The starting design was a helical minibinder of 94 residues, and the prediction found no settled place for it on its target, a bacterial RNA-binding S4 domain-containing protein. All structures and outcomes described here were computed, and none was measured in an experiment.

Target sequence: MRQTETRECWVDALPVTLQQFLKLADIVSSGGEAKWRIGEGEVRVNGAVELRRSRKLQAGDQVAVDGIAHVLLVSIGAAPEGVEDEPLDD

Starting binder: GPPLSKEELEKLFDKVEKGEMTLNEFLNKLERYDPKMARAIRIVIFVEMAKQGITPSDREKNIAIVKVLREAFKKGLSKEEIAKKLKEKIKELQ

The two are predicted to dock like this:
Amino acid sequence: MRQTETRECWVDALPVTLQQFLKLADIVSSGGEAKWRIGEGEVRVNGAVELRRSRKLQAGDQVAVDGIAHVLLVSIGAAPEGVEDEPLDD
Amino acid sequence: GPPLSKEELEKLFDKVEKGEMTLNEFLNKLERYDPKMARAIRIVIFVEMAKQGITPSDREKNIAIVKVLREAFKKGLSKEEIAKKLKEKIKELQ
């Protein structure tokens, strides 16, 4: 049962790449570790192995590593100081 | 941002059901109508879709889910009742 666990993982803004998400969710400790694990096929996104560390994620994406599905959720209302000429979900 | 009116919300439902707006776009705009409700709905939908192995970008399934949400809002259902109906629908869609 432990390897089929689902966890909520909140980010404060998009876009977030797969590599960034693994670091933000504390799944890996460094970008180098993320690159290695993604390249080895250890990471699935929405049920399919994802080899692109630069893959942009969306809310609801399911990032599976080590038997845990990490569901990406977004906190709306993060600071608007960034430039968002092309909103992620407009 | 500014609160959404009920009239604006109905237009958003129309856009999603016509395939002109994604589920994520809809949920982001729903935040302006009722942020606590939008957060609860987002969690229920995406977590249950993950449990059922449904890709979050499946447009046809997303439209079906939004139709249930629209009906629930029309009936004035509580947050708990909405969550129940969404979970039931998503389990049917797998």

Each variant was made from, and compared with, the best design up to that point, called the reference.

## Variant 1: position 47

Val47→Phe, in the binder's third helix, came out behind the starting design in the prediction and was dropped. Neither version docked convincingly, so contacts could not explain the cost of the larger side chain.

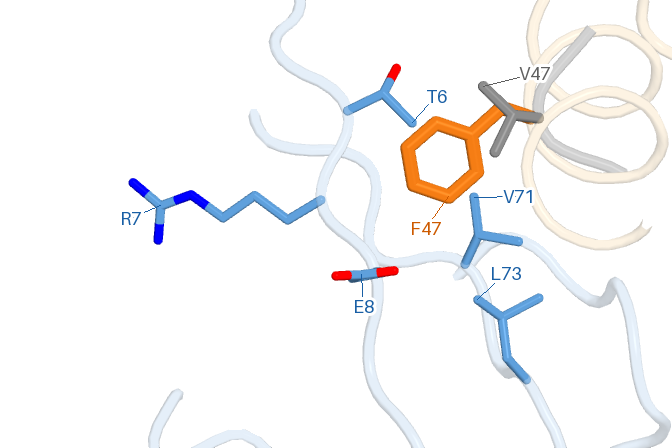
Val47→Phe near target Thr6, Glu8, Val71 and Leu73, with the old side chain in gray, the new one in orange and target residues in blue. Only one of the repeated predictions is pictured each time, with dashes for its possible hydrogen bonds; the discussion ignores those that don't recur across predictions.

## Variant 2: position 25

Glu25→Lys, a charge reversal in the second helix, finished about level with the reference and was not kept. The lysine found no consistent partner on the target.

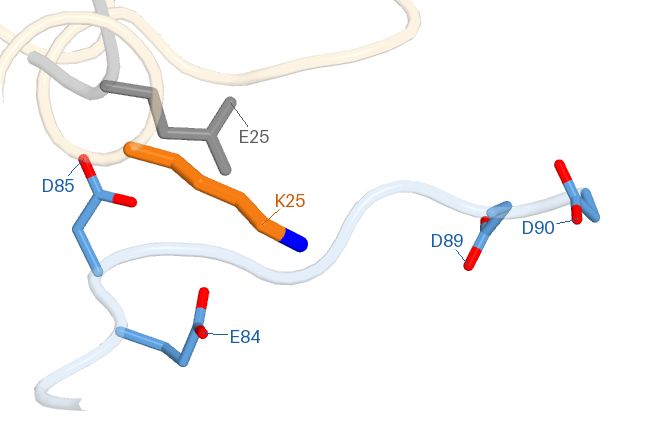
Glu25→Lys with target Glu84, Asp85, Asp89 and Asp90.

## Variant 3: position 54

With the loop edit Ile54→Arg, the design fell behind, and isoleucine stayed. A hydrophobic side chain had become a charged one, but the binder's placement remained too uncertain to suggest why that mattered.

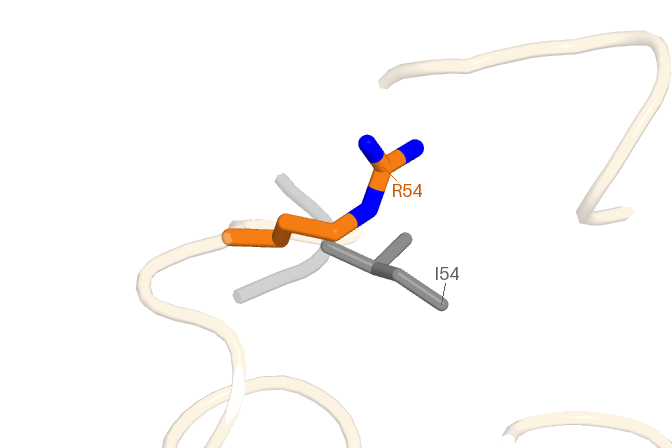
Ile54→Arg, with the old binder laid onto the new pose and no target residue near enough to draw.

## Variant 4: positions 31, 39 and 50

Glu31→Tyr/Arg39→His/Ala50→Ile, spanning the second and third helices, also came out behind and was discarded. There was no reliable interface before or after, and no single edit could be blamed.

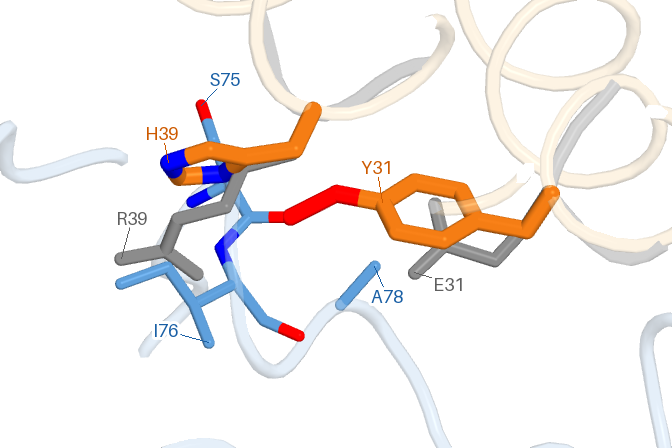
Arg39→His and Glu31→Tyr near target Ser75, Ile76 and Ala78, with the old binder overlaid on the new pose.

## Variant 5: positions 39, 47 and 56

The prediction put Arg39→Met/Val47→His/Pro56→Tyr behind the reference, which remained the starting design. These edits to the third helix and the following loop left the docking unresolved, with no dependable contacts to interpret.

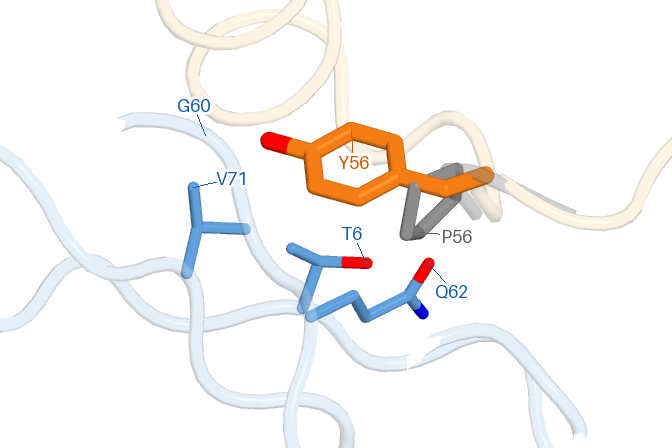
Pro56→Tyr near target Thr6, Gly60, Gln62 and Val71, with the old binder overlaid on the new pose.

## Variant 6: position 57

Ser57→Asn, in that same loop, came out ahead and became the reference. Asn57 itself held no regular contact with the target, so the reason for the gain was unclear.

The binder now had a definable seat, however. Its Asn24 hydrogen-bonded to the backbone of target Ala59, its Phe46 lay against target Ala59 and Gly60, and its Val47 met target Glu8.

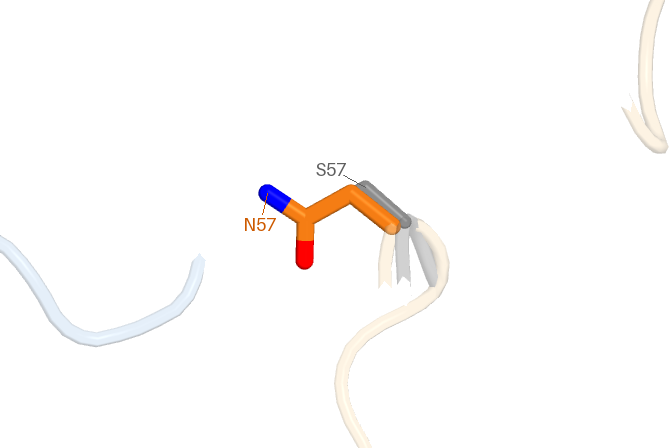
Ser57→Asn, with the old binder laid onto the new pose and no target residue within drawing range.

## Variant 7: positions 24, 31 and 46

Asn24→His/Glu31→Lys/Phe46→Met landed far behind and was dropped. The binder lost its defined position, and with it the Asn24 hydrogen bond, the Phe46 packing and a faint contact between Glu31 and target Ile76. A flexible methionine may cover target Ala59 and Gly60 less well than a flat ring, but that edit was not tested alone.

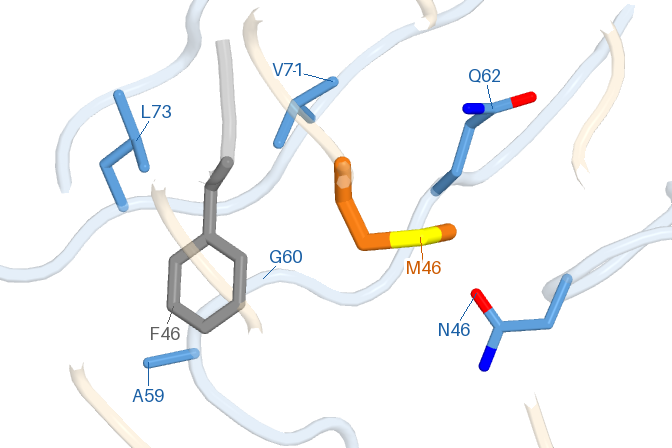
Phe46→Met among target Asn46, Ala59, Gly60, Gln62, Val71 and Leu73.

## Variant 8: positions 31, 47 and 83

Glu31→Met/Val47→His/Ala83→Lys trailed the reference by a wide margin and was set aside. Beforehand, binder Val47 had rested on target Glu8, Glu31 had grazed target Ile76, and Ala83, in the fifth helix, had lacked a steady partner. Afterwards the binder could not be placed reliably. Position 47 was a plausible suspect as the most engaged of the three, though the effects could not be separated.

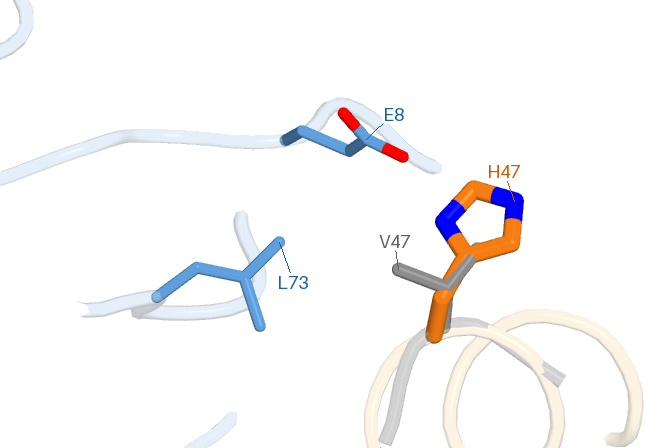
Val47→His beside target Glu8 and Leu73.

## Variant 9: positions 55, 56 and 87

Thr55→Ala/Pro56→Gly/Lys87→Met came out far behind, leaving the reference unchanged. Binder Thr55 had leaned on target Asn46, and Pro56 on target Asn46, Gly60 and Gln62, while Lys87 in the fifth helix had made no lasting contact. The variant had no clear docking. Trimming the loop's side chains and trading rigid proline for flexible glycine may have cost both packing surface and shape.

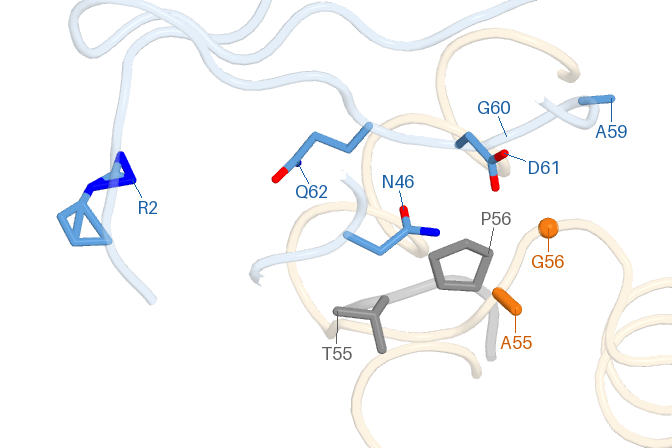
Pro56→Gly and Thr55→Ala with target residues including Asn46, Gly60 and Gln62.

## Variant 10: position 42

Arg42→Glu, in the third helix, moved the design far ahead in the prediction and was carried forward with Asn57. Both the old and new side chains only brushed target Ala59, so their direct contacts did not explain the gain. Elsewhere, binder Asn24 gained packing against target Gln58, and binder Phe46 against target Leu73. The charge reversal may have let the surrounding surface settle more closely.

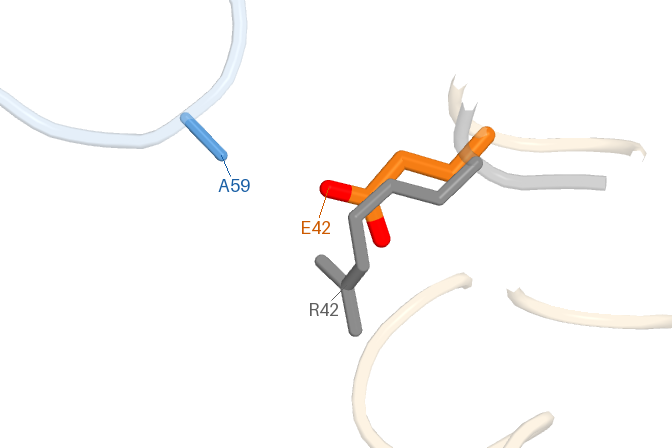
Arg42→Glu beside target Ala59.

## Variant 11: position 24

Asn24→Met, in the second helix, fell far behind the new reference and was not adopted. Asparagine had lain against target Gln58 and hydrogen-bonded to the backbone of target Ala59, whereas methionine only packed against Ala59. In this setting, the nonpolar side chain apparently offered too little to replace the amide's interactions.

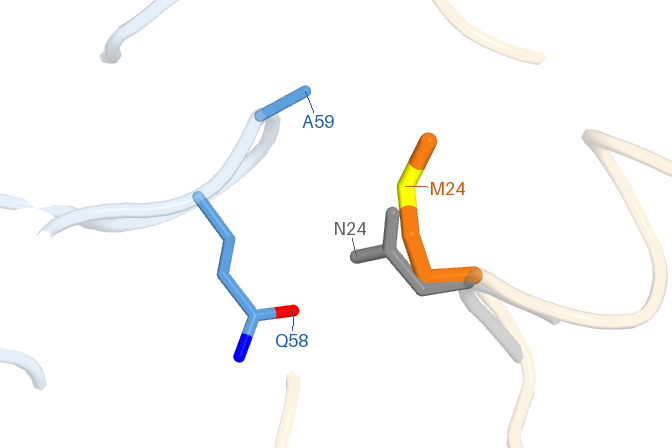
Asn24→Met near target Gln58 and Ala59, with the old binder overlaid on the new pose.

## Variant 12: positions 24, 31 and 43

Asn24→Met/Glu31→Gly/Ile43→Lys came out far ahead, and all three edits entered the reference. The binder shifted on the target. Ile43 had contacted only target Trp10, but Lys43 lay against target Glu8, Trp10 and Leu73 and formed a salt bridge with Glu8. Met24 again gave up the hydrogen bond, yet now reached target Ile76 as well as Ala59. Gly31 skimmed Ile76, where glutamate had had no steady contact.

Binder Ala38 also gained packing on target Ile76, Arg39 a hydrogen bond to that residue's backbone, and Glu42 packing on target Leu73. Binder Val47 and Thr55 lost their contacts with target Glu8 and Asn46, respectively. Since Met24 alone had done badly, the gain presumably required Gly31, Lys43 or both.

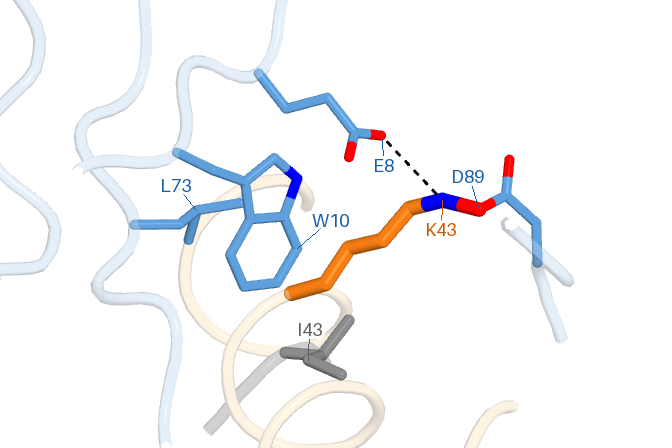
Ile43→Lys with target Glu8, Trp10, Leu73 and Asp89.

## Variant 13: position 53

The loop edit Gly53→Glu left the prediction essentially unchanged and was not retained. Glycine had no regular partner, and glutamate added a hydrogen bond to target Thr4. That bond lay outside the main patch and may have done little more than replace bonds to water.

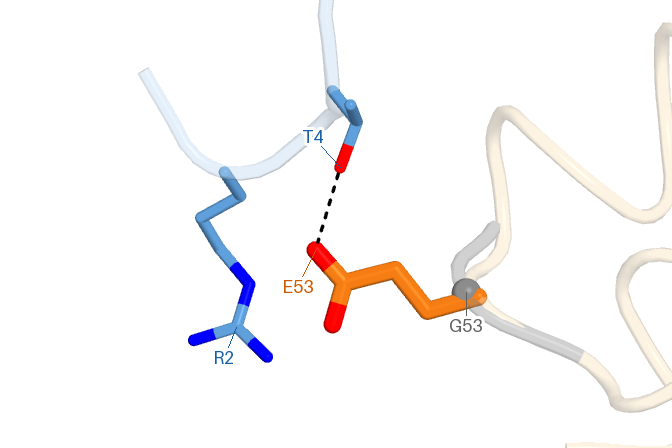
Gly53→Glu near target Arg2 and Thr4.

## Variant 14: position 42

Glu42→Ser put the design far behind, so glutamate stayed. In the shifted pose, Glu42 had packed against target Leu73, Val74 and Ile76 and hydrogen-bonded to the Val74 backbone. Serine scarcely reached Leu73 and Ile76, and was probably too short to keep that bond. Binder Arg39 also lost its packing on target Ser75, and binder Asn57 its hydrogen bond to the target Ala59 backbone. Renewed contact between binder Val47 and target Glu8 did not compensate.

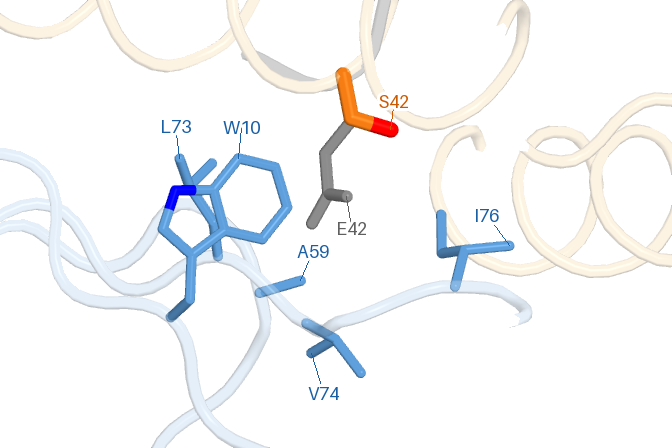
Glu42→Ser with target Trp10, Ala59, Leu73, Val74 and Ile76.

## Variant 15: position 53

Gly53→Ile came out roughly even with the reference, which kept its glycine. Isoleucine added packing against target Met1. As with glutamate here, reaching the target's N-terminal end brought no evident benefit.

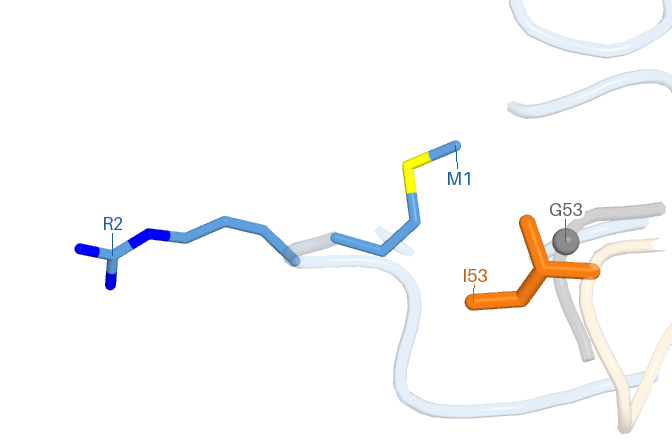
Gly53→Ile near target Met1 and Arg2.

## Variant 16: position 43

Lys43→Met finished neither ahead nor behind, and lysine was retained. Methionine lost the salt bridge but still lay against target Glu8, Trp10 and Leu73. This suggested that the packing of a long, unbranched side chain mattered more here than its charge.

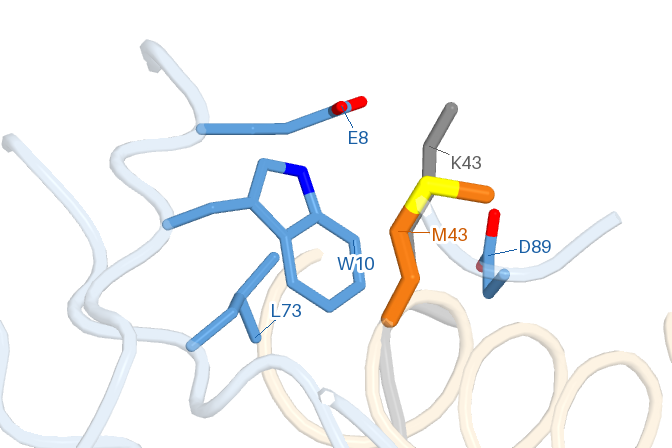
Lys43→Met with target Glu8, Trp10, Leu73 and Asp89.

## The resulting design

The best design overall was variant 12, far ahead of the start in the prediction and with a confidently modelled interface. It carried Asn24→Met/Glu31→Gly/Arg42→Glu/Ile43→Lys/Ser57→Asn.

Final binder: GPPLSKEELEKLFDKVEKGEMTLMEFLNKLGRYDPKMARAIEKVIFVEMAKQGITPNDREKNIAIVKVLREAFKKGLSKEEIAKKLKEKIKELQ

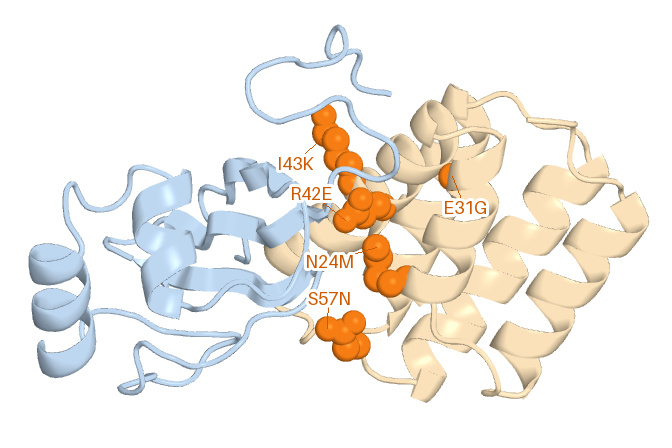
The whole final complex, with the target in pale blue, the binder in pale orange and side chains that differ from the start as orange spheres.

## What the predictions favored

The predictions favored a binder whose third helix covered the target's strand residues Glu8, Trp10, Leu73 and Val74 and the loop around Ile76. Binder position 42 did best with glutamate, long enough both to pack and to hydrogen-bond to the target backbone. Position 43 accepted a long side chain, either lysine or methionine. Binder Arg39 bonded to the backbone of target Ile76, and the Phe46 ring covered target Ala59, Gly60 and Leu73, although neither was edited alone.

Beside that helix, binder Pro56 rested on target Asn46 and Gly60, and binder Asn57 hydrogen-bonded to target Gln58 and the Ala59 backbone. Methionine at binder position 24 was favored only in company with Gly31 and Lys43.

The predictions argued against serine or the original arginine at 42, and against Met24 on its own. Combinations that replaced Phe46, Val47 or Pro56 also fared poorly, while extra contacts from position 53 to the target's N-terminal end made no appreciable difference.